Q: A phenylalanine flanked by cysteines and tyrosines marks this site on a YkgJ family cysteine cluster protein from Methanomicrobiales.

The target is: MESEFSCTLCGRCCNGFGRYIRIDQQTGNTYRCTLTLTKETFRAIPDPGRSDLLKDRSYFRDHPHACPFLRKEDEERIICTIHGSRPRFCRDYVCCTGRIGRDSVICGEMKGRRDIRTDDPDLLRRWSELVALYGGSDDAVWKQQVQEALQKDGYEVVYYA

The starting minibinder, 63 residues long, is: SMRIDREYDRRMAAILQALDNGDVARARRLMDELQAYLRIERDEELLDEFFKLRFFIEKHLEQ

A model of the two together, with the target as the first chain:
């Protein structure tokens, strides 16, 4: 499995993020914005060739709270129309602390402090056991114990950062 | 659903109020509770949104 994080453009974390992005002003093709959670301001400039997508607001029918700059490029592809100029907090965000695989296929994503997203019921059960055993440990011990246990069970474990 | 969205908004408002008051311990407790609520409700979109928000809140608190 890949050792470096890359966004898969699934849209899940951005589809509600618009609750916290305020567009304060638009001057031509430049949008001045505030992340209301932290009061940080940023400038958003659509990627070359993507400004016209911002005129189509149909995306928000299904995702009324999506980031203002999220669009469908076609029926199945989601894009961030400001990807090249996205603010530092979006560049720095890694949506999972790690990924868990089996046979080189991702089957789980480690989230937050002690959480997992997985459709694999055996992994979910095992995760619950590990939280009970080691969830109170500091993060370094937690990471080591989770990795050792899951690898012994035949999983591949990659941590990001 | 409208019910889950309203409850999410109510809980987020309480978290933000605790942060405004400087009550970090209360804010973290409320964030843990919201995370558990969203997991019980199985709202994966709101959960993904919340993980992102929590990441930014925790980074802000480290400063």
């Amino acid at each position: 499995m890949e050792s470096e994080f890359s966004c898969t453009l699934c849209g899940r974390c951005c589809n509600g993020f618009g609750r916290y992005i305020r567009i304060d002003q638009q001057t031509g093709n430049t949008y001045r914005c505030t992340l209301t959670l932290t009061k940080e301001t940023f400038r958003a400039i659509p990627d070359p060739g993507r400004s016209d997508l911002l005129k189509d607001r149909s995306y928000f029918r299904d995702h009324p709270h999506a980031c203002p700059f999220l669009r469908k490029e076609d029926e199945e592809r989601i894009i961030c129309t400001i990807h090249g100029s996205r603010p530092r907090f979006c560049r720095d965000y890694v949506c999972c602390t790690g990924r868990i695989g089996r046979d080189s296929v991702i089957c789980g994503e480690m989230k937050g402090r002690r959480d997992i997203r997985t459709d694999d019921p055996d992994l979910l059960r095992r995760w619950s056991e590990l939280v009970a055993l080691y969830g109170g440990s500091d993060d370094a011990v937690w990471k080591q114990q989770v990795q050792e246990a899951l690898q012994k069970d035949g999983y591949e474990v990659v941590y990001y950062a | 659903s409208m019910r889950i969205d309203r409850e999410y908004d109510r809980r987020m408002a309480a978290i933000l109020q605790a942060l405004d008051n400087g009550d970090v311990a209360r804010a973290r407790r409320l964030m843990d509770e919201l995370q558990a609520y969203l997991r019980i409700e199985r709202d994966e979109e709101l959960l993904d949104e919340f993980f992102k928000l929590r990441f930014f809140i925790e980074k802000h608190l480290e400063q």

How should I read the comparisons?

A: The structures are computed rather than measured, so every effect on binding is a prediction. Each variant puts substitutions into the template, the best binder so far.

Q: Take R39K+F51N. Binder Arg39 forms a salt bridge with target Asp115, and binder Phe51 rests against target Lys111, Gly112 and Asp115. True or false: binding changes very little.

A: True, as modeled, so the template stays. Both positions lose steady contact and the binder shifts. New hydrogen bonds, including those from its Lys52 to the target backbone, may compensate.

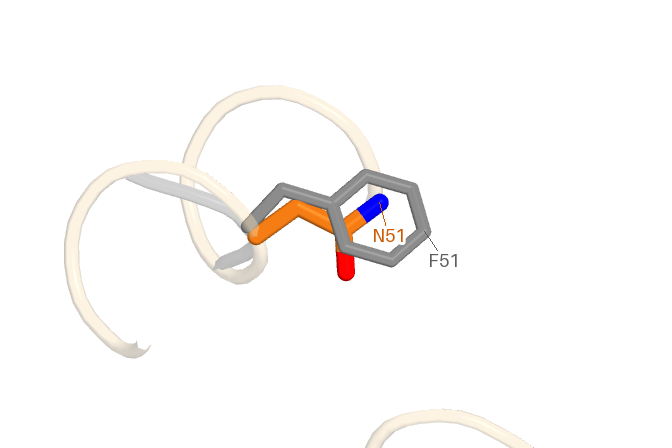
F51N, with the old binder laid onto the new pose: old side chain gray, new orange, and no target residue (otherwise blue) close enough to draw. These views use one predicted model apiece and draw its polar contacts as dashes; the description keeps to bonds found in a majority of the models.

Q: Binder Leu16, in helix 1, touches target Leu37. Would L16W be a step backward?

A: Yes, predicted binding worsens. The variant cannot be placed reliably; perhaps tryptophan is too bulky here.

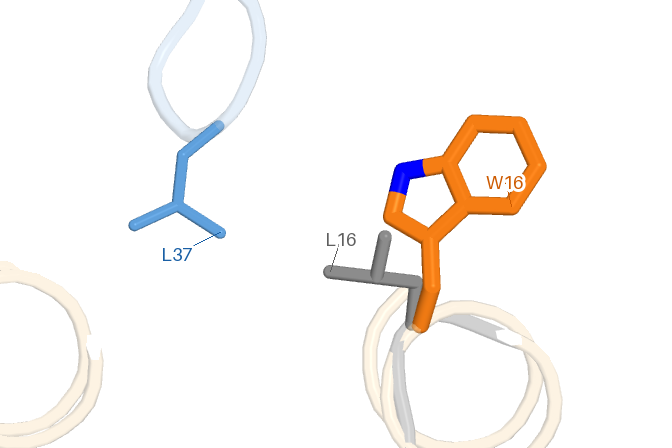
L16W laid onto the template's pose, beside target Leu37.

Q: In helix 3, binder Asp48 pairs with target Arg12, Lys111 and Arg117, while binder Ile57 grazes target Leu37. What consequence does D48Y+I57W have?

A: Computed binding becomes weaker, with no dependable pose. Removing an acid from a positive patch could be responsible, but so could the added bulk.

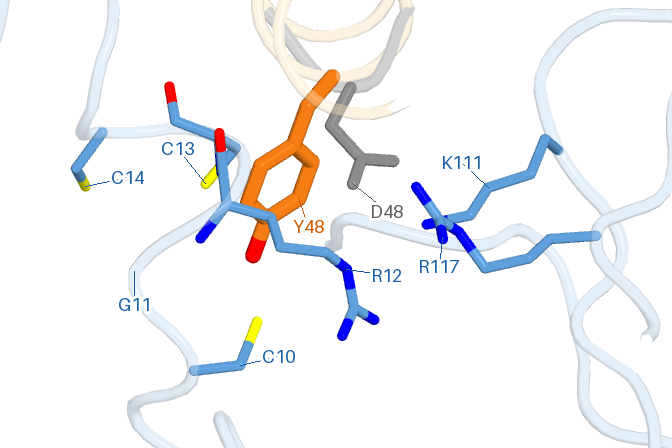
D48Y laid onto the template's pose, near target Arg12, Lys111 and Arg117.

Q: Binder Glu49, also in helix 3, lies against target Gly16 and pairs with target Arg19. Is E49D expected to keep, gain or lose binding?

A: Likely to keep it. Aspartate preserves both contacts and hydrogen-bonds to the backbone of target Gly16, so the shorter acid seems sufficient. The template keeps glutamate.

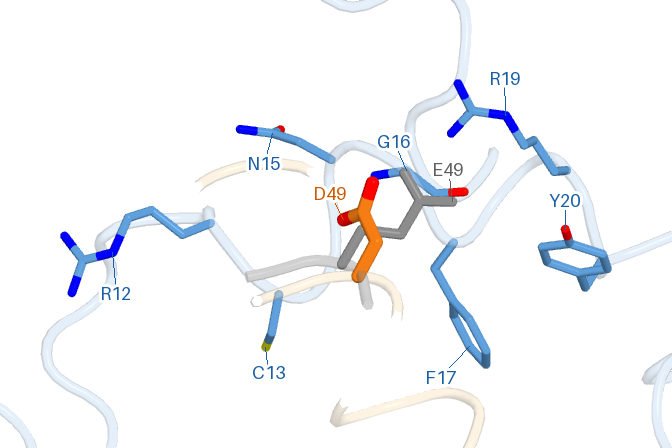
E49D with target Gly16, Phe17 and Arg19.

Q: D9L+E49D also replaces binder Asp9, another salt-bridge partner of target Arg19. True or false: binding hardly differs from the template's.

A: False; predicted binding deteriorates. The binder shifts, its Leu9 finds no lasting partner, and its Asp49 only brushes the target. Since E49D alone is neutral, D9L probably does the harm, at least in this pairing.

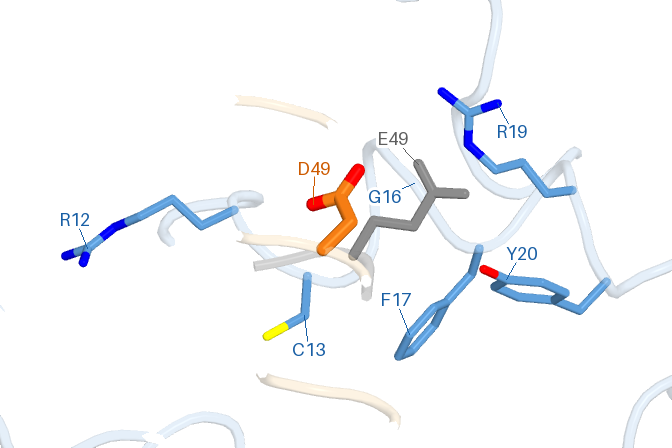
E49D within the double variant, with target Gly16, Arg19 and Tyr20.

Q: Would E49K, reversing the charge that faces target Arg19, set the binder back?

A: Yes, modeled binding worsens, and no convincing arrangement emerges. Repulsion between lysine and arginine is a plausible cause.

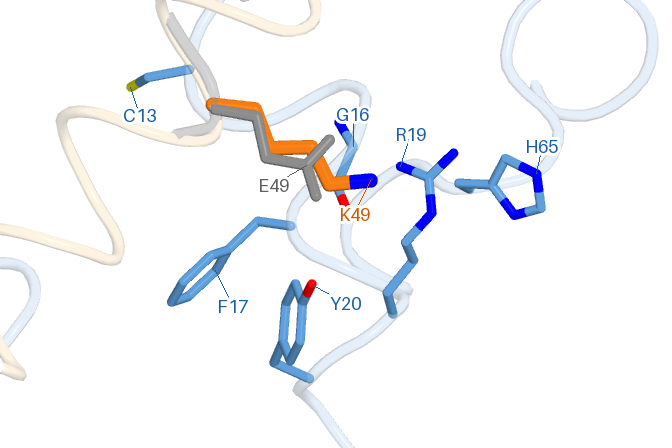
E49K laid onto the template's pose, near target Gly16, Arg19 and Tyr20.

Q: Binder Phe56 nestles among target Phe17, Leu35, Leu37, Phe89 and Tyr93. What does F56Y do to binding?

A: Essentially nothing, by prediction. Tyrosine hydrogen-bonds to target Thr38 and Glu40 but leaves target Phe17 and Tyr93, apparently an even trade. The starting design remains the template.

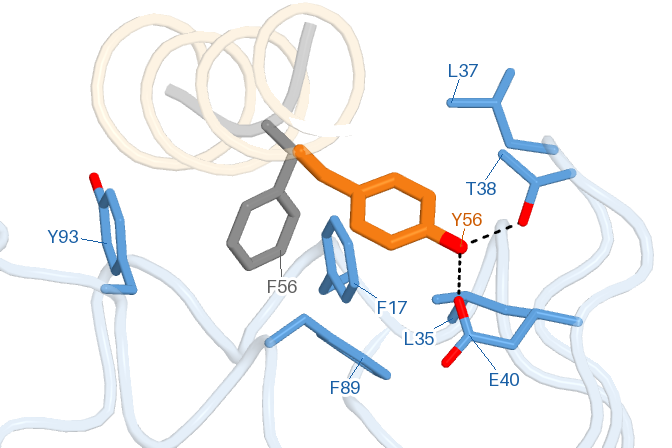
F56Y among target Phe17, Thr38, Glu40 and Phe89.

Q: E49L removes the acid beside target Gly16 and Arg19. Should it keep, gain or lose binding?

A: Likely to gain, by a large margin, and it becomes the template. Leucine lies against target Gly16 and Phe17, while binder Tyr8 gains a hydrogen bond to target Tyr20. Covering this nonpolar surface seems worth more than the salt bridge either acid provides.

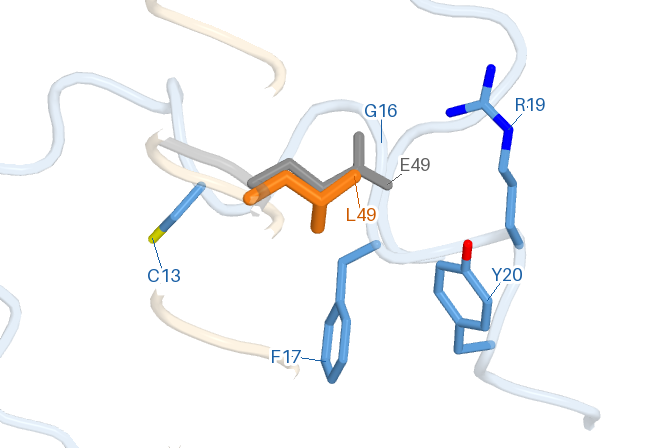
E49L with target Gly16, Phe17 and Tyr20.

Q: Binder Glu44 meets target Arg117 through packing, a salt bridge and a backbone hydrogen bond. True or false: E44N makes little difference.

A: True, as predicted binding holds. Asparagine retains only the packing, suggesting those polar links add little. It is not carried forward.

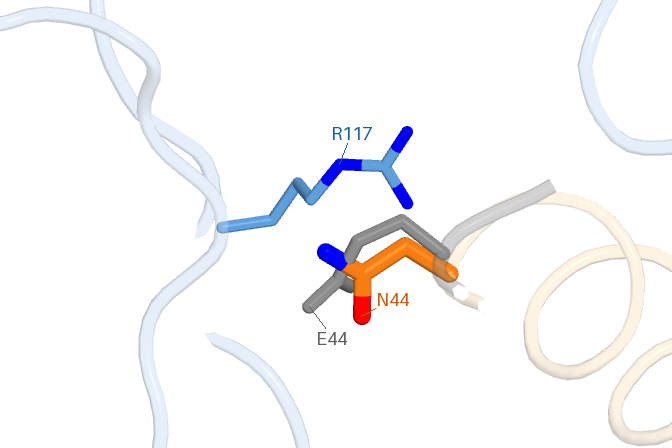
E44N beside target Arg117.

Q: Binder Lys52 lies against target Cys13, Phe17 and Tyr93, with a backbone hydrogen bond to the last. Would K52R be a step backward?

A: Yes, binding is predicted to worsen. Arginine keeps those neighbors but loses the hydrogen bond. With charge unchanged, its broader tip may be the problem.

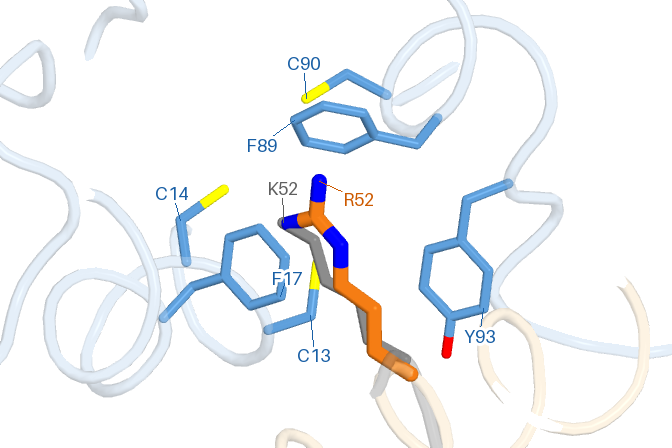
K52R among target Cys13, Phe17 and Tyr93.

Q: Binder Phe55 leans on target Asp92 and Tyr93. What follows from F55L?

A: Modeled binding becomes much weaker. Leucine makes no sustained contact, and binder Lys52 loses its hydrogen bond to target Tyr93. The aromatic ring probably supplies reach and a flat surface that leucine lacks.

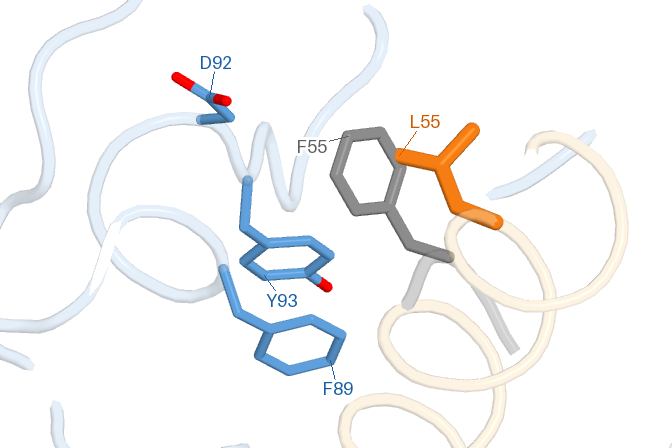
F55L with target Phe89, Asp92 and Tyr93.

Q: Binder Leu53 touches target Phe17, Tyr20 and Leu37. Is L53A expected to keep, gain or lose binding?

A: Likely to gain, and it joins E49L in the template. Alanine touches only target Leu37, but binder Leu49 now also reaches target Arg19 and Tyr20, and binder His60 meets target Glu40. A smaller side chain may let its neighbors settle closer.

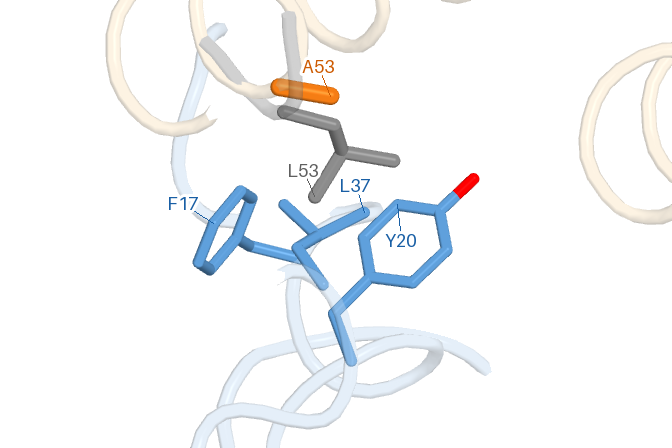
L53A with target Phe17, Tyr20 and Leu37.

Q: In this template, binder Lys52 still contacts target Cys13, Phe17 and Tyr93. True or false: K52Y changes binding very little.

A: False; computed binding deteriorates sharply. Tyrosine touches the same residues, though binder Asp48 stops packing against target Arg12. The contacts hardly explain so large a loss.

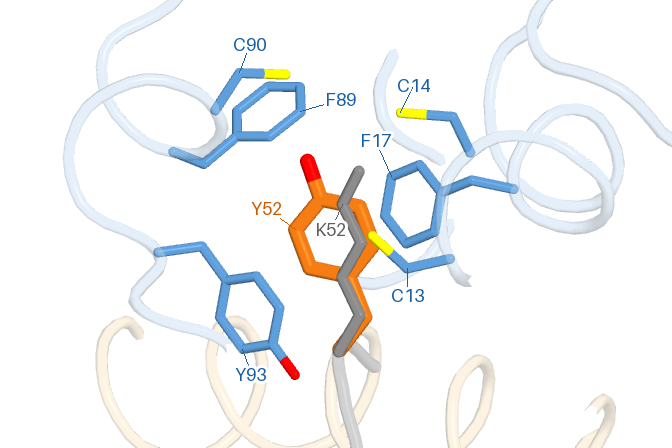
K52Y among target Cys13, Phe17, Phe89 and Tyr93.

Q: Would K52I, at that same spot, be a setback?

A: Yes, a large predicted one, although isoleucine also keeps those neighbors. Taken together, the replacements suggest that this spot suits lysine's slender chain and compact charged tip.

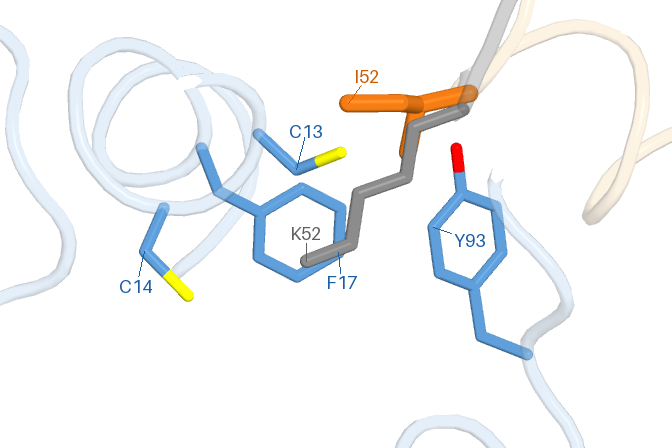
K52I with target Cys13, Cys14, Phe17 and Tyr93.

Q: Binder Arg39 pairs with target Asp115, and binder Phe56 now touches target Phe17, Leu35, Phe89, Cys90 and Tyr93. What consequence does R39L+F56I have?

A: Predicted binding becomes stronger, and both substitutions enter the template. Binder Leu39 has no stable partner, while binder Ile56 meets target Phe17, Leu37 and Phe89. A branched side chain may fit that patch better, but neither substitution is tested alone, so the credit belongs to the pair.

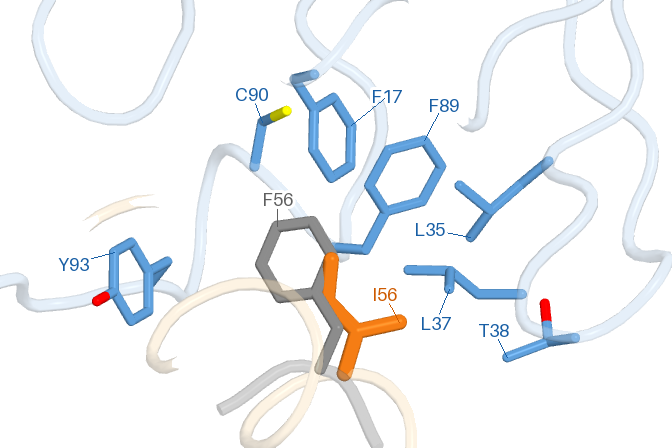
F56I among target Phe17, Leu37 and Phe89.

Q: I56V trims the side chain touching target Phe17, Leu37 and Phe89. Should binding hold, rise or fall?

A: Likely to hold. Valine exchanges target Phe17 for Leu35, and binder His60 hydrogen-bonds to target Glu40. Either branched residue seems adequate, and isoleucine stays.

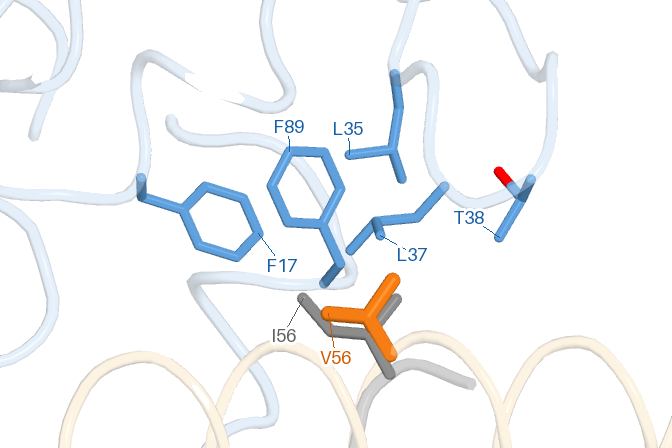
I56V with target Leu35, Leu37 and Phe89.

Q: Binder Tyr8, in helix 1, hydrogen-bonds to target Tyr20. True or false: Y8Q leaves binding much as it is.

A: True, by prediction. Glutamine hydrogen-bonds to target Arg19 and Tyr20, so the ring appears dispensable. The template is unchanged.

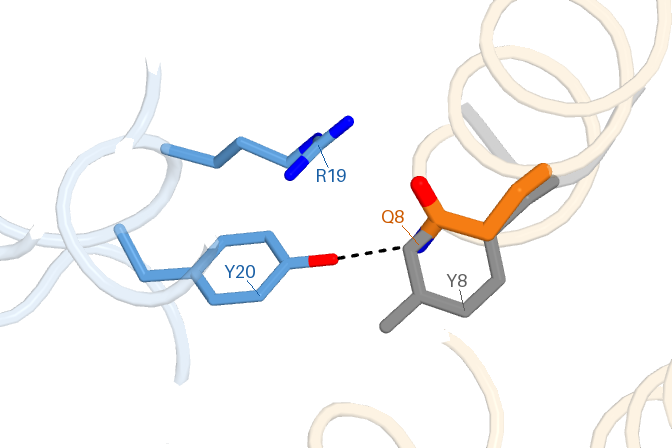
Y8Q beside target Arg19 and Tyr20.

Q: Which design ranks best overall?

A: The one carrying R39L+E49L+L53A+F56I, which has a confidently modeled interface and far better predicted binding than the start.

Its sequence is: SMRIDREYDRRMAAILQALDNGDVARARRLMDELQAYLLIERDEELLDLFFKARFIIEKHLEQ

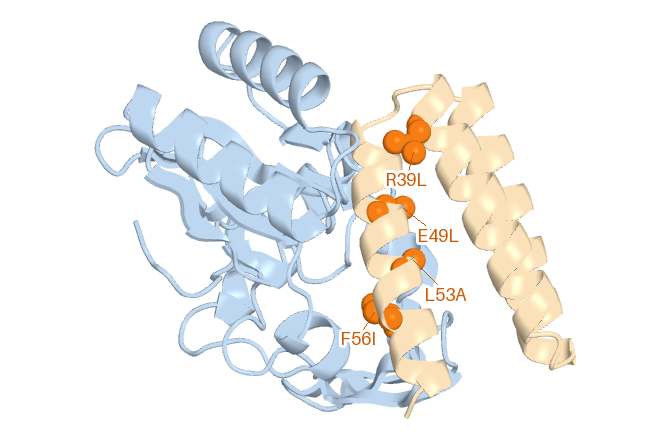
The final complex, target pale blue and binder pale orange, with side chains that differ from the start as orange spheres.

Q: What does this target want from a binder?

A: The predictions favor an interface carried by binder helix 3, over the target surface around Phe17, Leu37 and Tyr93. On the binder, that means nonpolar leucine at 49, lysine at 52, an aromatic ring at 55 and small alanine at 53. Isoleucine or valine suits 56, alongside leucine at 39.

Around this core, they favor keeping binder Asp9 and Asp48 opposite the target's positive charges, though that evidence comes from paired substitutions. Binder positions 8 and 44 tolerate a neutral amide. The changes to avoid, as modeled, are tryptophan at 16, lysine at 49, arginine at 52 and, above all, tyrosine or isoleucine at 52 and leucine at 55.